Biochemist: The target is an orotate phosphoribosyltransferase from Bdellovibrionales: MAMADTLIALGCVKFSPHEPFLYASGLKGPIYCDNRKILSHVAARELVAQLFTDMVKEWQSEGLEFDAVAGLATAGIPHATLLADRLKCPMIYIRSSAKEHGAKNQLEGDIKPGMRLLLIEDLVNQASSLEKACLAARQVETVPVGALAIVDYKMPQAIKILSNQGLVLKSLATFEDLVLAAERQQMFDQKAKDILMAWHNNPTQWSSDNSQRPT

The starting design is a 90-residue minibinder: LAHLTDDELIERARELLPELERTGLVDVYEKMRRFVEYVVDNEDDDDDDYNPVVNLRGVSPETVEIILQILALMRALRAQYAARRAARQQ

Folding the sequences together gives this model.
């Protein structure tokens, strides 16, 4: 809840249930989350680093073992760096795809076979970046053992993708957390909340139903 | 669009950007221009962090159509880049 309130206060999360956003996919949706502002706000950035640190320590008490944190490019890298500094542990990062010139691997850093990686991401919508990161890591014989995200929408397809990868994801805020925090701040009524939840349940159908603008 | 070459996809997107600029929606134009540049220049990178999100409030249907065409062209270009990467890894 503290993270969700902070993201709303910074303007990282915007709701538009009645006049949707257009995404790069061509789909429409009632929410926009852009966490890049966090880095420019010292208190918010420190909150992320502290909450990730607390989450890692609790998870370690439950048996999590890893050799390095791995930041997913691009927005995950700064948060992975701050976490690694607090934990005093190694860090690497993972590019979104392999480059053809110079470096062909997606993993950057001092990489060793068998290295266990805690993946760090900014926002998980469909989990395609995490899926690609897992595949890239395994290509060089490193081992994704878990993931952290600032925001996890917990979209049905993302849950399936993460299960197929055998990857446990923990997050500082979920889509439901964001909606509840915004509702407590009276940012929208129950009708708007129903729209948001309908989108979360089936975003493709929701987008199709909203292909024409409301008059 | 799957039958178009990279250069044809890029050219069509770049022909639409001036039309978008002429709408006077400076923030929308800058978002779309930066996105096109990013996709074109980064064949091996499809980082979702650079994907635009456009607020449609106050945007005419004609302008929405221009935006949709640019987005479709960039999706097709990324798909062609991804297919070549996959073929190289086999």
């Amino acid at each position: 809840m503290a993270m969700a309130d902070t993201l709303i206060a910074l303007g990282c999360v915007k709701f538009s249930p009645h006049e949707p956003f257009l995404y790069a996919s061509g789909l429409k949706g009632p929410i926009y989350c852009d966490n890049r502002k966090i880095l420019s706000h010292v208190a918010a950035r420190e909150l992320v680093a502290q909450l990730f640190t607390d989450m890692v320590k609790e998870w370690q008490s439950e048996g999590l073992e890893f050799d390095a944190v791995a930041g997913l490019a691009t927005a995950g890298i700064p948060h992975a760096t701050l976490l690694a500094d607090r934990l005093k542990c190694p860090m690497i990062y993972i590019r979104s795809s392999a480059k053809e010139h110079g470096a062909k691997n997606q993993l950057e850093g001092d990489i060793k076979p068998g290295m266990r990686l805690l993946l760090i991401e900014d926002l998980v919508n469909q989990a395609s970046s995490l899926e690609k990161a897992c595949l890239a890591a395994r290509q060089v014989e490193t081992v994704p053992v878990g993931a952290l995200a600032i925001v996890d929408y917990k979209m049905p397809q993302a849950i399936k993708i993460l299960s197929n990868q055998g990857l446990v994801l923990k997050s500082l805020a979920t889509f439901e957390d964001l909606v509840l925090a915004a509702e407590r701040q009276q940012m929208f009524d129950q009708k708007a909340k129903d729209i948001l939840m309908a989108w979360h349940n089936n975003p493709t159908q929701w987008s199709s139903d909203n292909s024409q603008r409301p008059t | 669009l799957a039958h178009l070459t990279d250069d044809e996809l890029i050219e069509r997107a770049r022909e639409l950007l001036p039309e978008l600029e002429r709408t006077g929606l400076v923030d929308v134009y800058e978002k779309m221009r930066r996105f096109v540049e990013y996709v074109v220049d980064n064949e091996d990178d499809d980082d979702d962090d650079y994907n635009p999100v456009v607020n449609l409030r106050g945007v005419s249907p004609e302008t929405v159509e221009i935006i949709l065409q640019i987005l479709a062209l960039m999706r097709a270009l990324r798909a062609q880049y991804a297919a070549r990467r996959a073929a190289r890894q086999q």

Where do they meet?

Structural biologist: The binder's acidic loop, D44 to D49, lies against target T74, A75, S96 to E100 and K132. The following stretch and helix 3 cover the target's strand and turn from F21 to S25. All structures and binding effects here are computed, with no experimental test behind them.

Biochemist: What do the loop edits D48A and L56Y do?

Structural biologist: The pair ranks far worse, with no reliable placement on the target. Binder D48 made little contact, whereas L56 rested against target L22 and K28. Tyrosine may be too bulky there, though either edit could be responsible.

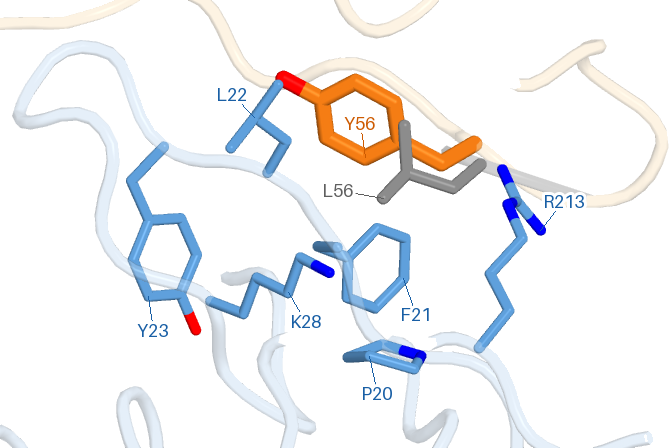
L56Y laid onto the earlier pose near target L22 and K28, with the old side chain gray, the new one orange and target residues blue. Throughout, dashed lines are the polar contacts of just the one model drawn; the text goes by what most predictions agree on, which may be fewer bonds.

Biochemist: And L56A with L71V, in helix 3?

Structural biologist: This is a far poorer predicted binder, again without a dependable pose. Both leucines touched target L22, so shortening them probably strips away its hydrophobic cover.

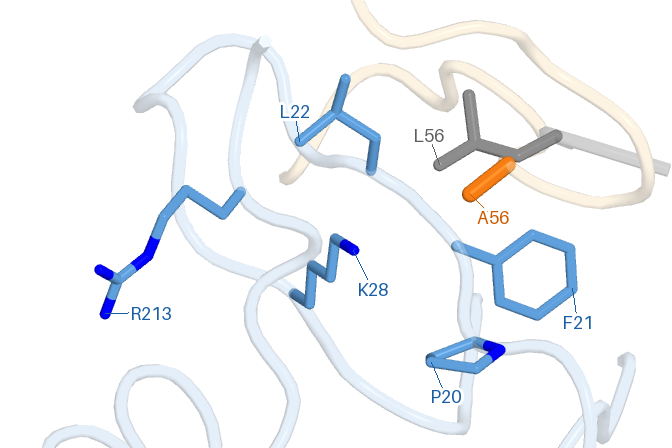
L56A near target P20, L22 and K28.

Biochemist: What about D44N and D45T in the acidic loop?

Structural biologist: The modelled interface deteriorates sharply. Binder N44 keeps the backbone hydrogen bond to target S97, but T45 loses the bond to S96, and binder D47 lets go of target T74. New bonds from binder D48 apparently cannot compensate.

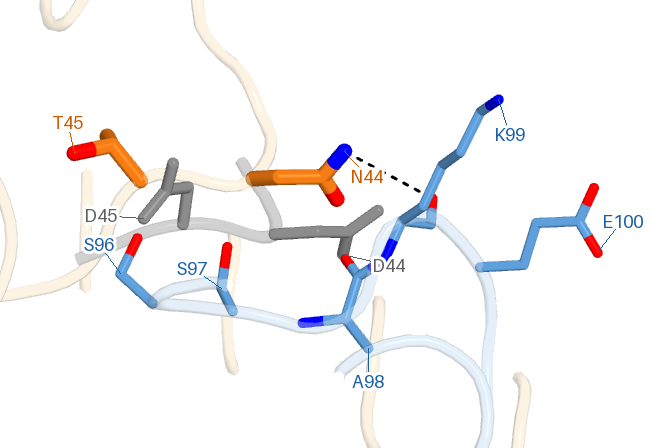
D44N and D45T beside target S96 to E100.

Biochemist: How do Y50V and V54I, further along that loop, fare?

Structural biologist: They rank better, and the variant becomes the current lead. Binder Y50 only grazed target T74, and valine makes no lasting contact. I54 retains the backbone pairing with target L22. These contacts don't explain the gain.

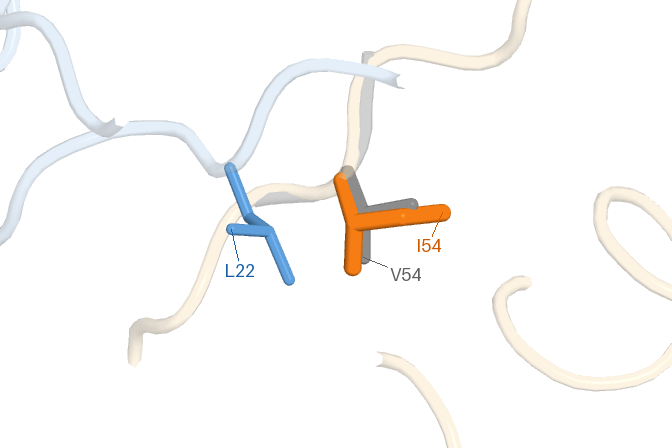
V54I beside target L22.

Biochemist: What follows from R57G in the loop and L71F in the helix?

Structural biologist: They are expected to enhance affinity, and both are carried forward. Binder F71 adds target Y23 to leucine's contacts with L22 and A24, plausibly through its broader surface. Glycine gives up the salt bridge to target E19, while binder N55 gains hydrogen bonds to target S16 and the E19 backbone. Either edit may contribute.

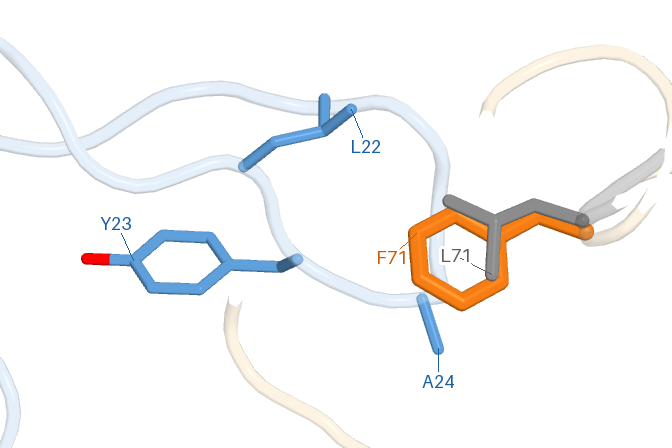
L71F against target L22, Y23 and A24.

Biochemist: Suppose the next step is D45Q with F71N?

Structural biologist: It ranks far worse than the current lead. Binder Q45 loses the hydrogen bonds to target S96 and S97. The small, polar N71 retains A24 but leaves L22 and Y23, so both contact regions appear weakened.

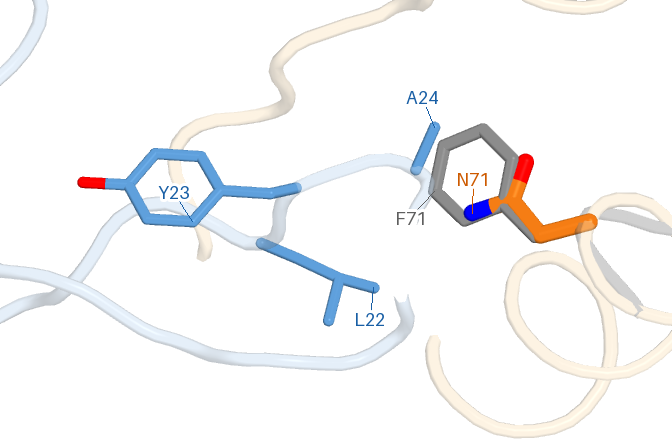
F71N near target L22, Y23 and A24.

Biochemist: And the loop edits D47E and P52L?

Structural biologist: They are predicted to destabilize the complex substantially. Binder E47 keeps its charge but loses hydrogen bonds to target T74 and S96, suggesting that length matters. Binder D49 also releases T74, although L52 gains a backbone bond to target A24.

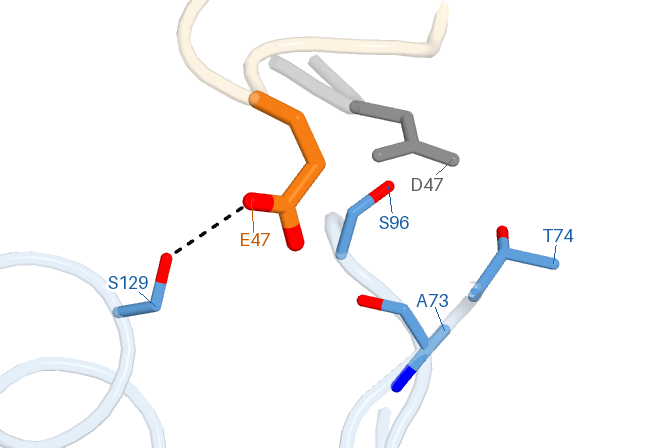
D47E near target T74 and S96.

Biochemist: What happens with D49Q and F71Y?

Structural biologist: The result is a poorer predicted binder. Binder D49 accepted hydrogen bonds from the backbone of target T74 and A75, a natural role for a carboxylate; glutamine holds only A75. Y71 preserves the ring's packing and adds a bond to the target L22 backbone, so I suspect position 49.

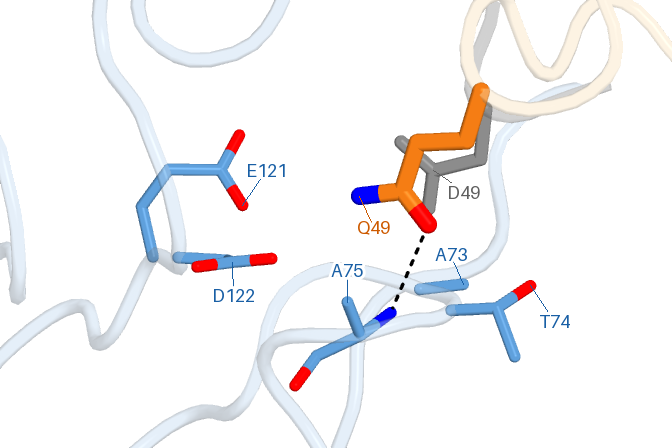
D49Q beside target T74 and A75.

Biochemist: How about D46E with F71I?

Structural biologist: Predicted affinity is greatly reduced. Binder E46 forms a salt bridge with target K132, but I71 loses L22 and Y23, and binder R75 slips off target A24 and S25. Hydrophobicity without the ring's reach may be insufficient.

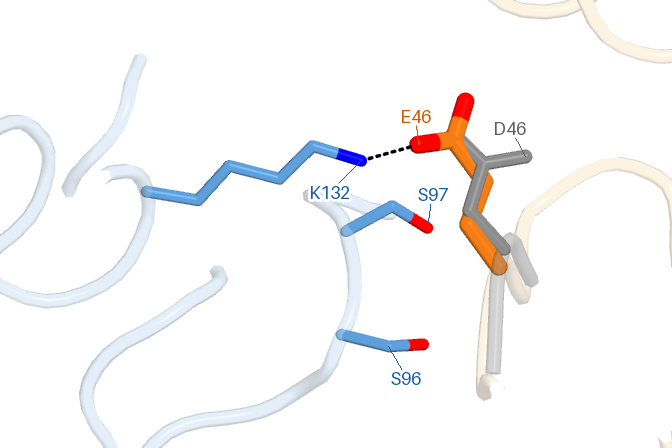
D46E near target S96, S97 and K132.

Biochemist: And D45S with D49N, both in the acidic loop?

Structural biologist: That step ranks worse. Binder S45 preserves the bonds to target S96 and S97, whereas N49 loses those to T74 and A75. Asparagine nearly matches aspartate in size, which hints that charge matters at 49.

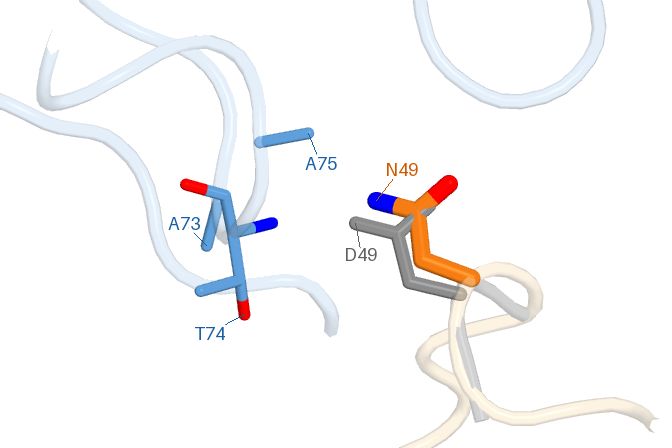
D49N near target A73, T74 and A75.

Biochemist: What do I67T and R85P do in helix 3?

Structural biologist: The modelled interface deteriorates badly. Binder T67 still touches target L22, and R85 had little contact to lose. Yet the pose shifts, and binder D44 to D46 lose bonds to target S96 and S97. Proline may distort the helix.

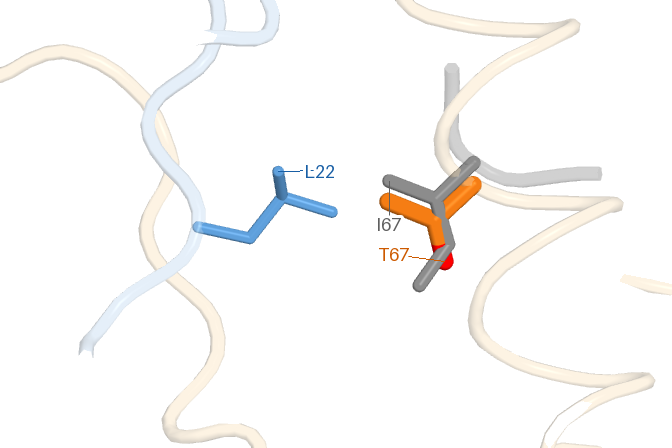
I67T beside target L22.

Biochemist: And F71W with R75M, in the same helix?

Structural biologist: They rank far worse, leaving the pose uncertain. Methionine cannot replace binder R75's side-chain hydrogen bonding to the backbone of target A24 and S25, and tryptophan may overfill the space beside L22 and Y23.

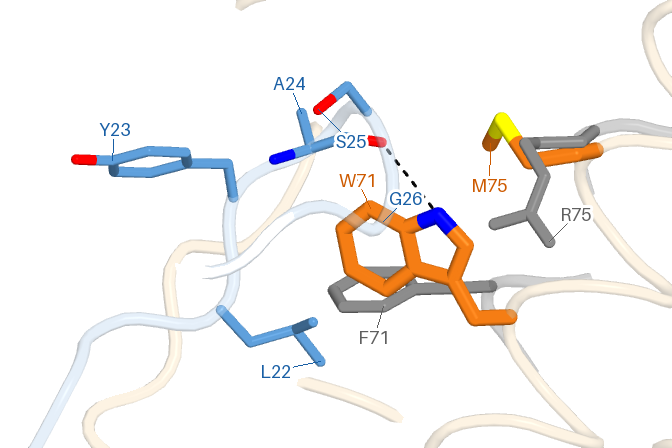
F71W and R75M near target L22 to G26.

Biochemist: What about the loop edits D44W and G57N?

Structural biologist: The ranking is about the same, so the current lead stays. Binder N57 touches target E19, and the pose changes: W44 sits against target A24, while binder D45 to D47 lose hydrogen bonds. New backbone bonds from binder V39, D41 and E43 to target K99 and S97 may offset that.

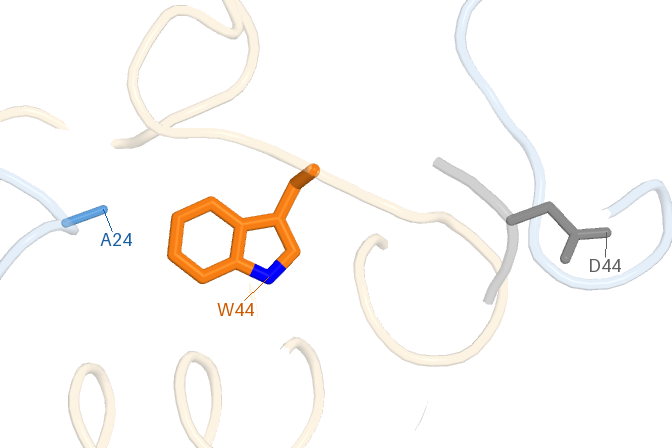
D44W near target A24, with the old binder laid onto the new pose.

Biochemist: How do N51V and V53K fare, mid-loop?

Structural biologist: They make a much poorer predicted binder, with no trustworthy docking arrangement. Binder N51 lay against target A24, and V53 nestled among F21, Y23 and Y32. Burying lysine's charge in that aromatic patch is probably costly, though its effect isn't isolated.

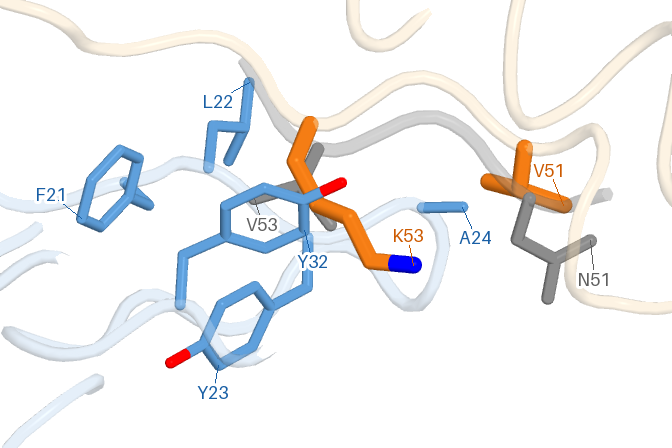
V53K and N51V near target F21, Y23, A24 and Y32.

Biochemist: And N55H in the loop with L68E in the helix?

Structural biologist: The modelled interface improves, giving a new current lead. Binder H55 keeps the bonds to target S16 and E19 and the contact with F21, and adds packing against E19. E68 still touches target L22 but leaves G26. The ring may fit more snugly, but the credit cannot be separated.

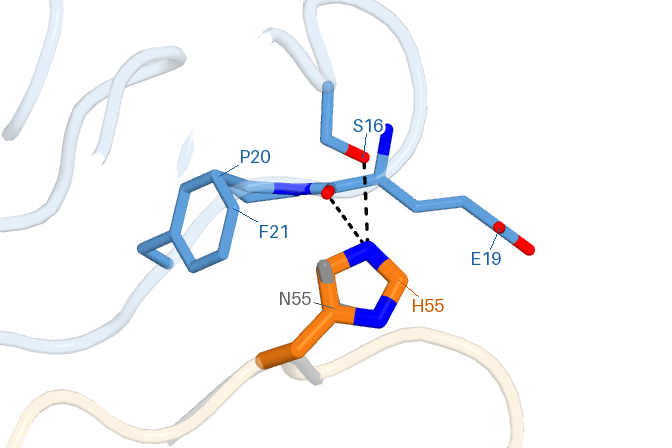
N55H among target S16, E19, P20 and F21.

Biochemist: What does D44N do alongside G57A?

Structural biologist: Predicted affinity is essentially unchanged, and neither edit is kept. Binder N44 removes a like charge near target E100 and bonds to the K99 backbone, while A57 touches E19. This tolerance suggests D45T caused the earlier loss with D44N, although the background differs.

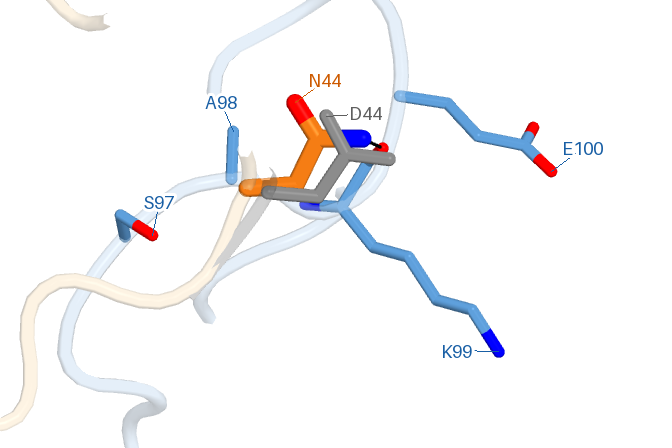
D44N beside target S97 to E100.

Biochemist: And the loop edits N51H and L56D?

Structural biologist: They are predicted to destabilize the complex severely. Binder H51 hardly reaches target A24. D56 keeps its backbone bond to target P20 but loses leucine's packing on P20, L22 and K28, as might be expected of a short, charged side chain.

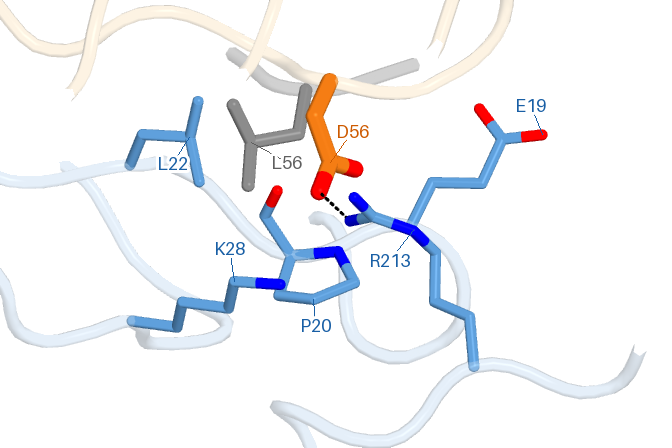
L56D near target P20, L22 and K28.

Biochemist: Which design comes out best overall?

Structural biologist: The one carrying Y50V, V54I, N55H, R57G, L68E and L71F. It ranks far better than the start, and its interface is confidently predicted: LAHLTDDELIERARELLPELERTGLVDVYEKMRRFVEYVVDNEDDDDDDVNPVIHLGGVSPETVEIIEQIFALMRALRAQYAARRAARQQ

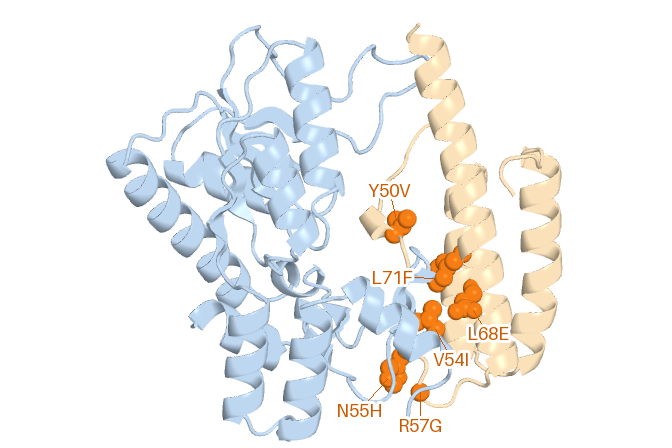
The final complex, with the target pale blue, the binder pale orange and side chains that differ from the start as orange spheres.

Biochemist: So what does this target want from a binder?

Structural biologist: The predictions favor nonpolar cover over target F21 to A24: binder V53 in the aromatic patch, with L56, I67 and F71 around target L22. Polar contacts frame it, with binder I54 pairing backbones with L22, H55 bonding to target S16 and E19, and binder R75 holding the A24 and S25 backbone.

In the acidic loop, they favor aspartates at binder 47 and 49 for target T74 and A75, and a short hydrogen-bonding side chain at 45 for target S96. Binder 44 and 57 appear tolerant.

They argue against lengthening 47, neutralizing 49, charging 53, replacing L56, shrinking or greatly enlarging F71, and putting proline in helix 3. Since the edits came in pairs, each single-position preference remains an inference.